# Reading the interface between a minibinder and a bacterial ABM domain

An arginine on a short helix marks this site on a bacterial ABM domain-containing protein. It stands among small nonpolar side chains, with a tyrosine on a nearby strand and a second helical patch alongside. The binder is an 84-residue helical miniprotein.

Target sequence: MIARIWRASATPEGADGYERHFTGAVLPSLRGVAGHRGAYLLRRDADGRVEIEVMTLWDSMDAIRRFAGDDPATAVVEPAARAVLLGYDTTVTHHTVSVSHGDLQ

Starting binder: LQFLRDAYKQGKFVEYMRKFLTEQPRIAYEKPGGLSKEFYKVLEKIVDKLEYYQKNEKKLSKEEKEKIASEIISLAEELQSLVQ

A model of the two together, with the target as the first chain:
């Protein structure tokens, strides 16, 4: 299992806007995608800013390449997301899930 | 969109422009059928110019900043007309 991680920053209002974009556009685009296993939107308050982390879970790098293309480390950030963010990563990182435990909702 | 022109004069252009944009895309992502292809093309132009403005603000002359801000405001007016 591979975790694909992307980070961004926003104002509190911008983070709410990104969450609406994530729920309204990003999650629907992932529904039924082969090898996609789950997605998490994480938020952390940092001195009046909100740090955002998106983690998507995948069966393999091949599944990610089918979704993201031949250069899977490049982040494709839609204009609607760019509009509400103060900053965002232009690349993503891929991590082997070496250990997992628990029943996550 | 006079509040954006006012925000520019107060040195708050990026802040208020981000607020304006946060309010616009909500309609597209909450309704079946969404907003038009033209809306997203205009939105992309806005965010490209705004990111350039933000990244280069300390390097740009007053004249260059005013020109780019004026271009962004014109695109924001176009974007708003596409939502109505």
């Amino acid at each position: 299992m591979i975790a694909r991680i992307w980070r961004a920053s926003a104002t509190p209002e911008g983070a709410d806007g990104y969450e609406r974009h994530f729920t309204g556009a990003v999650l629907p685009s992932l529904r039924g995608v082969a090898g996609h296993r789950g997605a998490y939107l994480l938020r952390r308050d940092a001195d009046g800013r909100v740090e955002i982390e998106v983690m998507t879970l995948w069966d393999s790098m091949d599944a990610i390449r089918r979704f993201a293309g031949d250069d899977p480390a490049t982040a494709v950030v839609e204009p609607a997301a760019r509009a509400v963010l103060l900053g965002y990563d232009t690349t993503v990182t891929h991590h082997t899930v070496s250990v997992s435990h628990g029943d996550l909702q | 969109l006079q509040f954006l022109r006012d925000a520019y004069k107060q040195g708050k252009f990026v802040e208020y422009m981000r607020k304006f944009l946060t309010e616009q895309p909500r309609i597209a992502y909450e309704k079946p059928g969404g907003l038009s292809k033209e809306f997203y093309k205009v939105l992309e132009k806005i965010v490209d110019k705004l990111e350039y403005y933000q990244k280069n603000e300390k390097k740009l002359s007053k004249e260059e900043k005013e020109k780019i801000a004026s271009e962004i405001i014109s695109l924001a007016e176009e974007l708003q007309s596409l939502v109505q």

All structures and outcomes here are computed, and none has been confirmed by experiment.

At the start, binder helix 3 runs along the target arginine, R82. Its D48 and E51 form salt bridges to R82, E51 also hydrogen-bonds to target Y88, and L43, E44 and V47 cover the stretch from target P79 to A83. From binder helix 2, R18 hydrogen-bonds to the R82 backbone, while L21, R26 and Y29 rest on target A83, R20 and H21, respectively. Each design is compared with the parent sequence, meaning the best one so far. Swaps always refer to binder residues.

## 1. R18K and Y29Q

Together, R18K and Y29Q are predicted to weaken binding. In the parent sequence, R18 reaches the backbone of target R82 and Y29 lies against target H21. The variant cannot be placed reliably, so its contacts are unknown and neither swap can be singled out.

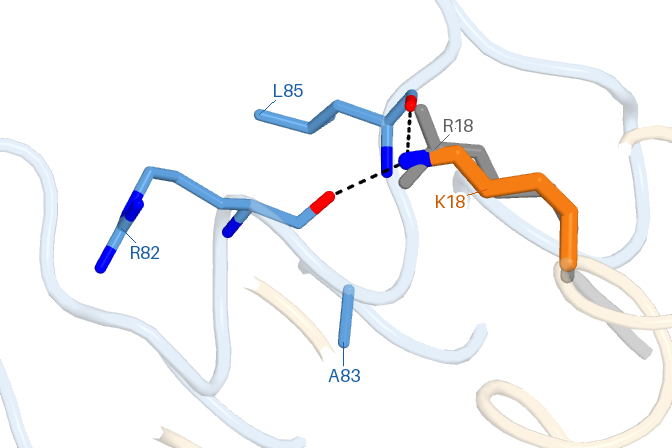
R18K near target R82, A83 and L85, with the old side chain gray, the new one orange and target residues blue. In every panel, a dashed line is a polar contact in that particular model; the text counts only contacts that most of the models share.

## 2. R18Q

R18Q alone ranks worse, again with an uncertain pose. Glutamine is shorter and uncharged, so it may be a poor substitute in the hydrogen bond to the target R82 backbone. The starting sequence stays.

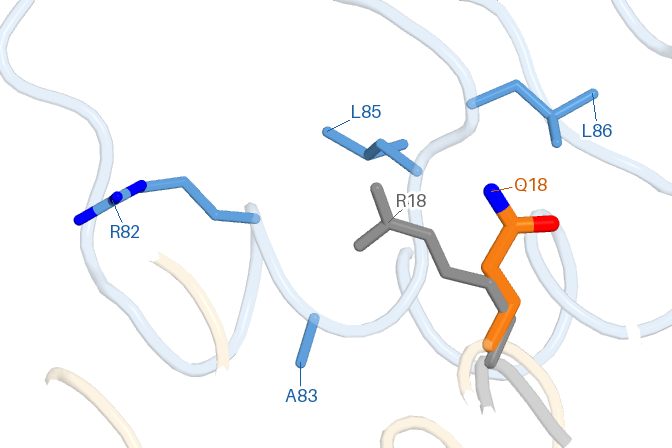
R18Q, laid onto the earlier design's pose, beside target R82, A83, L85 and L86.

## 3. P25L

P25L is predicted to strengthen binding greatly. The proline in helix 2 only grazes target A80, whereas leucine packs against it. Leucine also restores a backbone NH, which may steady the helix.

The neighbors adjust too. Binder R18 trades its bond to the R82 backbone for packing on target V84, Y29 gains contact with target R20, and the positive charge of R26 no longer sits close to that of R20. This design becomes the parent sequence.

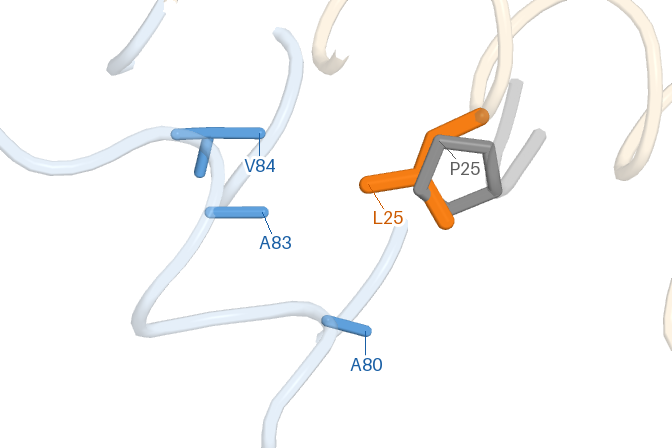
P25L with target A80, A83 and V84.

## 4. Y40F and L43E

The combination of Y40F and L43E is expected to reduce affinity sharply. In helix 3, Y40 skims target A80 and L43 covers target P79 and A80. A carboxylate on that nonpolar patch is the likelier problem, but the swaps come together and the variant has no dependable pose to inspect.

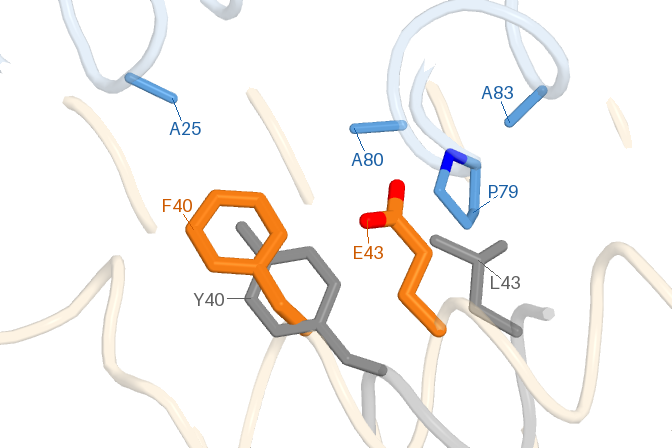
L43E and Y40F near target A25, P79, A80 and A83.

## 5. R18V

R18V ranks far worse. Arginine now lies across target V84 and L86 and hydrogen-bonds to the L85 backbone. Valine keeps only the V84 contact, apparently too short to reach further, and its side chain has no hydrogen-bond donor.

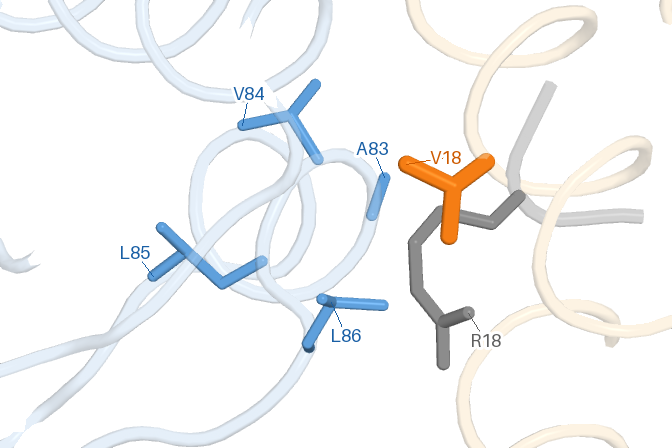
R18V beside target A83, V84, L85 and L86.

## 6. E44A

E44A leaves predicted binding about the same. Alanine packs on target P79 just as glutamate does, suggesting that the contact needs only the base of this helix 3 side chain. The parent sequence keeps E44.

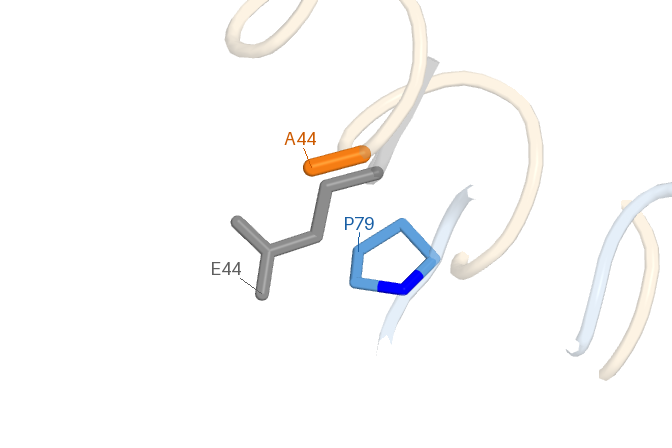
E44A next to target P79.

## 7. Y29A

With Y29A, the ranking hardly moves. The tyrosine rests on target R20 and G24, while alanine makes no lasting contact. The ring seems to contribute little in this background, although it is retained.

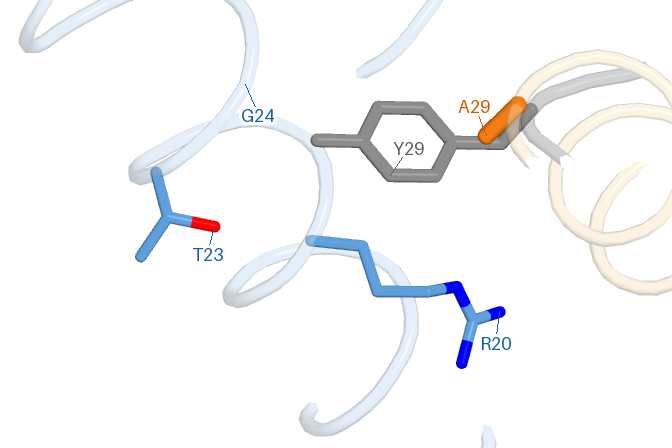
Y29A opposite target R20, T23 and G24.

## 8. R18Y

The calculation strongly disfavors R18Y. Tyrosine settles on target A83, giving up arginine's packing on V84 and L86 and its bond to the L85 backbone. The rigid ring probably cannot follow the path of the flexible arginine.

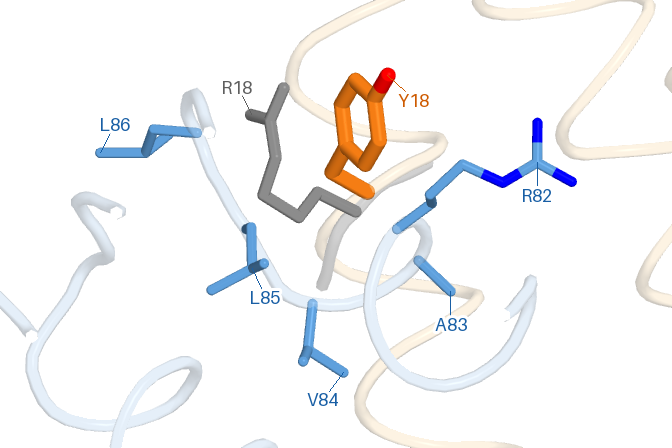
R18Y with the target stretch from R82 to L86.

## 9. E51D

E51D is expected to be a much weaker binder. Aspartate still pairs with target R82 but, one methylene shorter, loses the hydrogen bond to target Y88. Binder R18 also leaves target V84, L85 and L86 and returns to the R82 backbone. Charge alone seems insufficient at position 51, where the extra reach may help hold the whole arrangement.

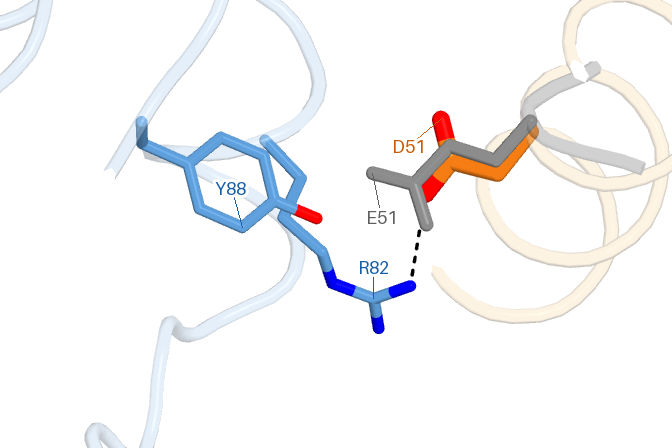
E51D with target R82 and Y88.

## 10. R18I and Q54L

Pairing R18I with Q54L is predicted to weaken binding substantially. Isoleucine keeps the packing on target V84 and L86 but not the L85 backbone bond. Position 54 has no stable target contact with either side chain. Elsewhere, binder T22, Y29 and L43 lose contact with target V84, R20 and A80, respectively. The other position 18 variants make R18I the natural suspect, though it is not isolated here.

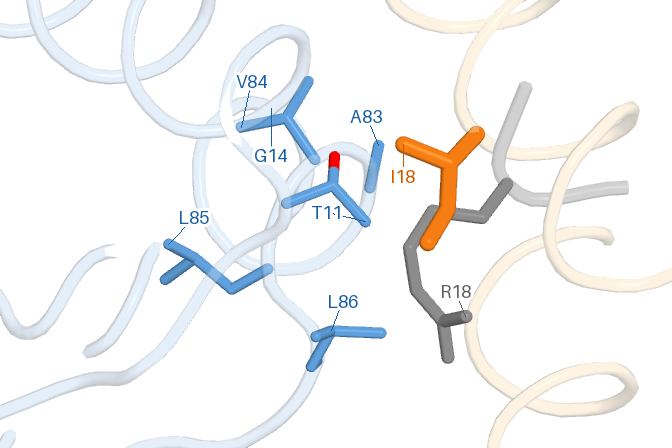
R18I among target T11, G14, V84, L85 and L86.

## 11. L43V

L43V makes essentially no difference to expected affinity. Valine holds on to target P79 but not A80, which binder Y40 now covers, perhaps compensating. A smaller nonpolar side chain appears acceptable, but L43 stays.

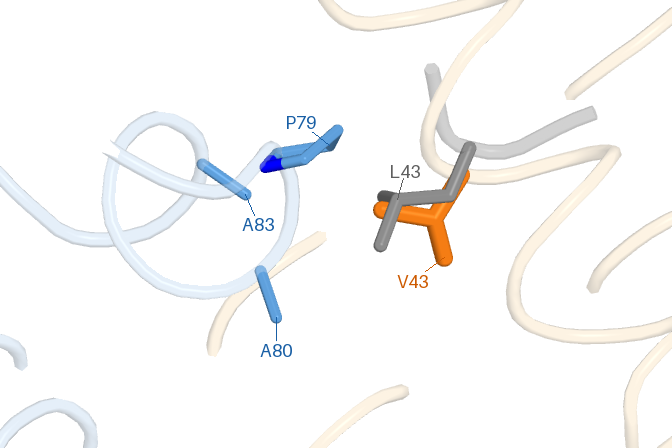
L43V against target P79, A80 and A83.

## 12. E44F

E44F ranks far below the parent sequence. Both side chains pack on target P79, so the contacts do not explain the drop. Since alanine is tolerated, the ring's bulk is a more plausible cause than the lost charge.

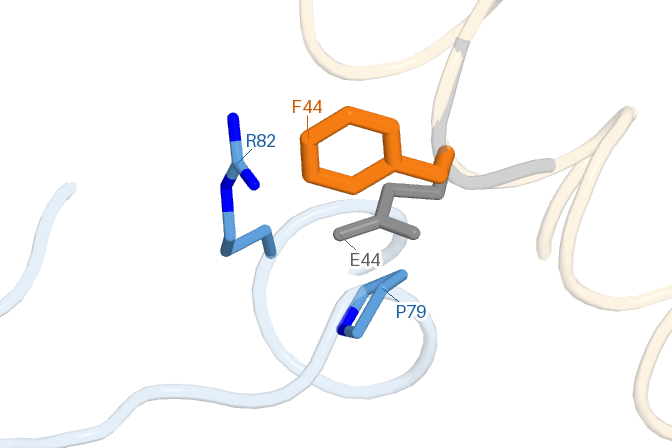
E44F near target P79 and R82.

## 13. T22I

T22I is expected to enhance affinity. Threonine in helix 2 touches only target V84, while isoleucine keeps that contact and extends to target E13 and G14. Glycine leaves the helix backbone exposed, which probably suits a larger nonpolar partner. I22 joins L25 in the parent sequence.

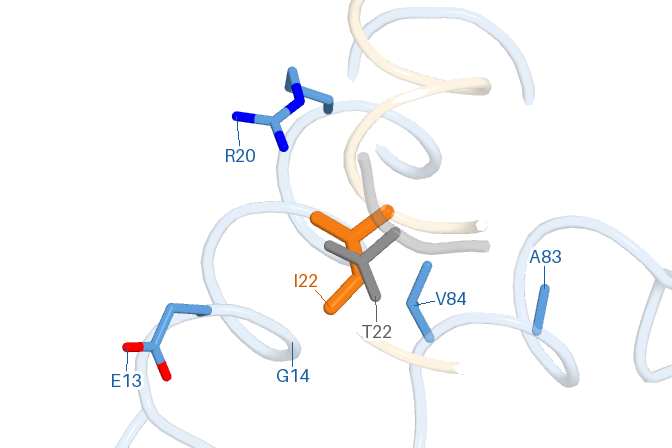
T22I with target E13, G14, R20, A83 and V84.

## 14. R18L

R18L is disfavored by the calculation. In this parent sequence, arginine packs on target V84 and L86 without the earlier backbone bond. Leucine touches both and adds L85, so lost packing does not account for the result. Arginine's length or charged tip may contribute something more.

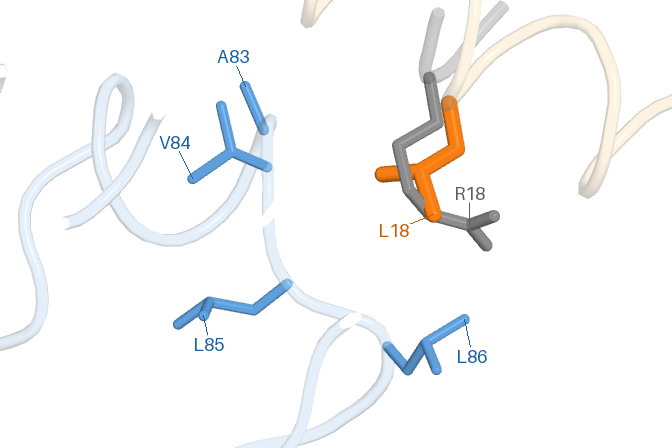
R18L alongside target A83, V84, L85 and L86.

## 15. R18Y and Y40D

A design carrying R18Y and Y40D is expected to bind far more weakly. Tyrosine 18 again sits on target A83 instead of V84 and L86. Aspartate 40 loses the light touch on target A80, while binder V47 gains target P79. R18Y is already costly alone in design 8, so little can be concluded about Y40D.

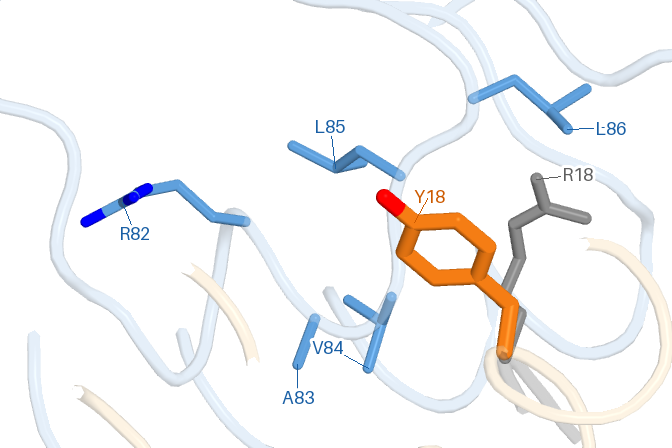
R18Y near target R82, A83, V84, L85 and L86.

## 16. L50K and A69V

L50K with A69V is predicted to strengthen binding. Neither original residue has a persistent target contact. K50, in helix 3, only brushes target R82, and V69, in helix 4, still makes no steady contact. The interface offers no clear explanation, and an effect on the binder's own fold is only a possibility. Both swaps enter the parent sequence, with no way to divide the credit.

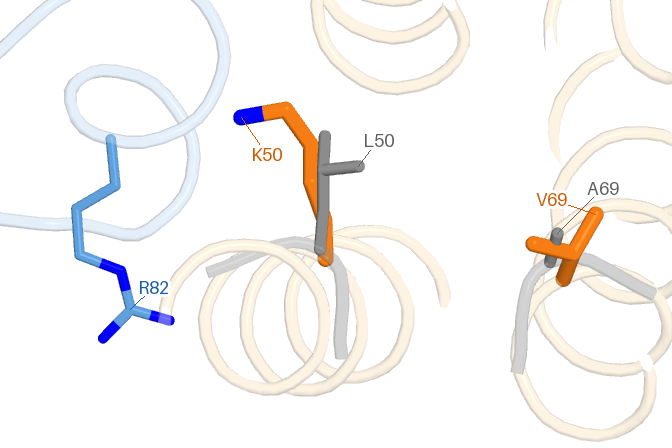
L50K and A69V, with target R82.

## 17. L21Y and I22L

Combining L21Y and I22L is expected to reduce affinity considerably. Position 21 still meets target A83, and position 22 still meets target E13, G14 and V84. The losses appear in helix 3, where Y40 comes off target P79 and E51 stops packing on target R82. The altered shapes may shift how the binder seats, though either swap could be responsible.

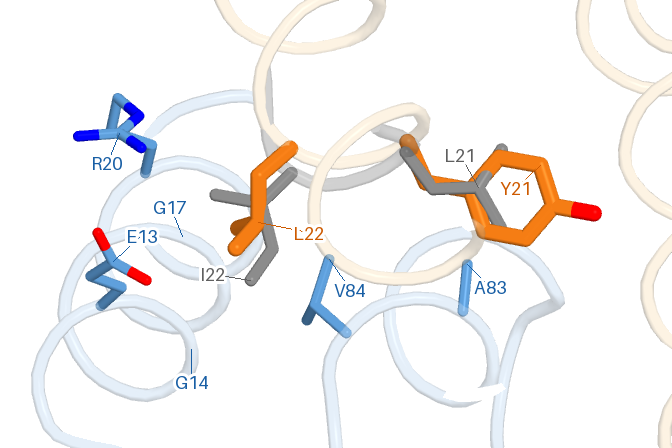
I22L and L21Y among target E13, G14, A83 and V84.

## 18. R18H

R18H ranks worse than the parent sequence. Like leucine, histidine adds target L85 to the V84 and L86 contacts. However, binder Y29 loses its hydrogen bond to target H21 and its packing on G24, and Y40 leaves target P79. Fitting the shorter side chain may disturb the wider interface.

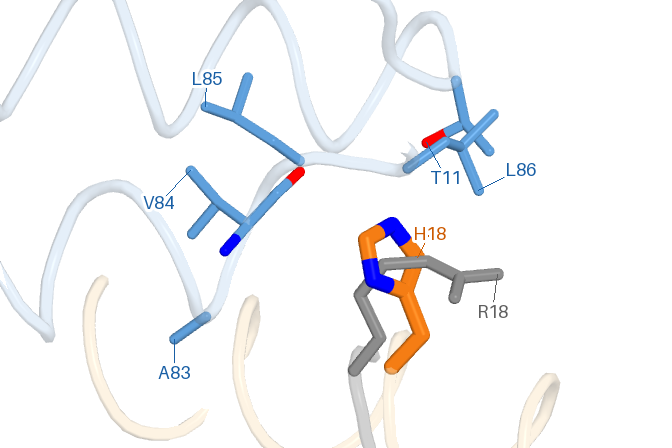
R18H beside target T11, V84, L85 and L86.

## 19. R18K

On its own, R18K is predicted to weaken binding markedly. Lysine keeps the positive charge, hydrogen-bonds to the target L85 backbone and packs on L85 and L86, but it loses V84. Charge and a backbone bond therefore seem insufficient. Taken together, the variants suggest that this spot suits arginine's particular combination of length and a flat, charged tip.

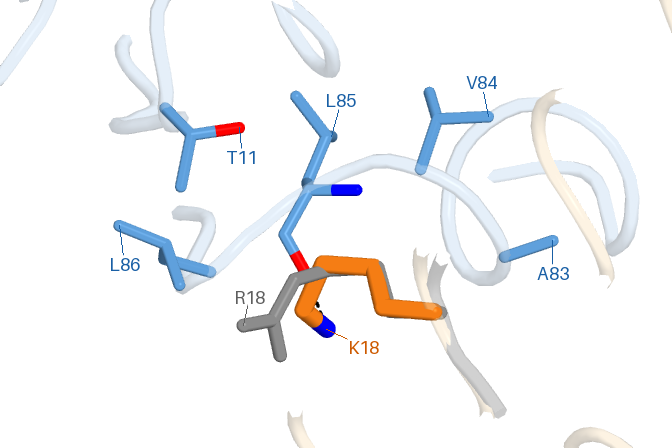
R18K with target T11, V84, L85 and L86.

## What the target asks of a binder

The best overall is design 16, which carries T22I, P25L, L50K and A69V. It ranks far better than the start, and its interface is predicted with confidence.

Final binder: LQFLRDAYKQGKFVEYMRKFLIEQLRIAYEKPGGLSKEFYKVLEKIVDKKEYYQKNEKKLSKEEKEKIVSEIISLAEELQSLVQ

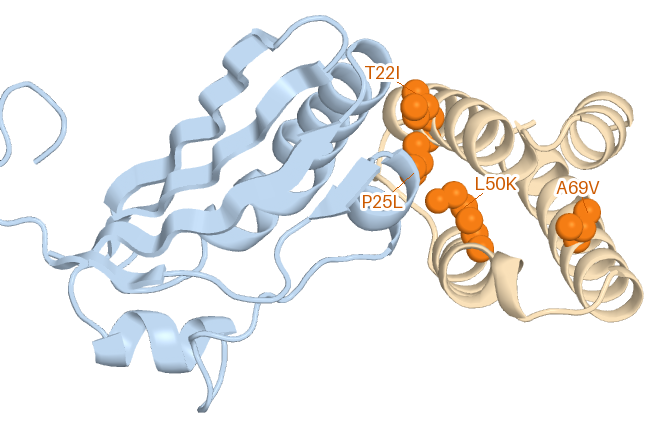
The final complex, with the target pale blue, the binder pale orange and side chains that differ from the start as orange spheres.

The predictions favor aliphatic side chains from helix 2 over the target's small residues: leucine at 25 on A80, the largest single gain, and isoleucine at 22 across E13, G14 and V84. Binder L21 and V47 cover target A83, though neither is varied alone. At position 18, against target V84 and L86, arginine outranks every replacement tried.

Around target R82, the favored arrangement has binder D48 and E51 forming salt bridges. D48 is untested, but position 51 appears to need glutamate's length to reach target Y88. K50 and V69 are supported only as a pair.

Over target P79, the predictions accept leucine or valine at 43 and glutamate or alanine at 44. Y29 makes visible contacts but seems dispensable where tested. The calculation argues against replacing R18, shortening E51 or putting phenylalanine at 44. It also disfavors L43E with Y40F and L21Y with I22L, so charge on the nonpolar patch and a bulky ring over target A83 both deserve caution.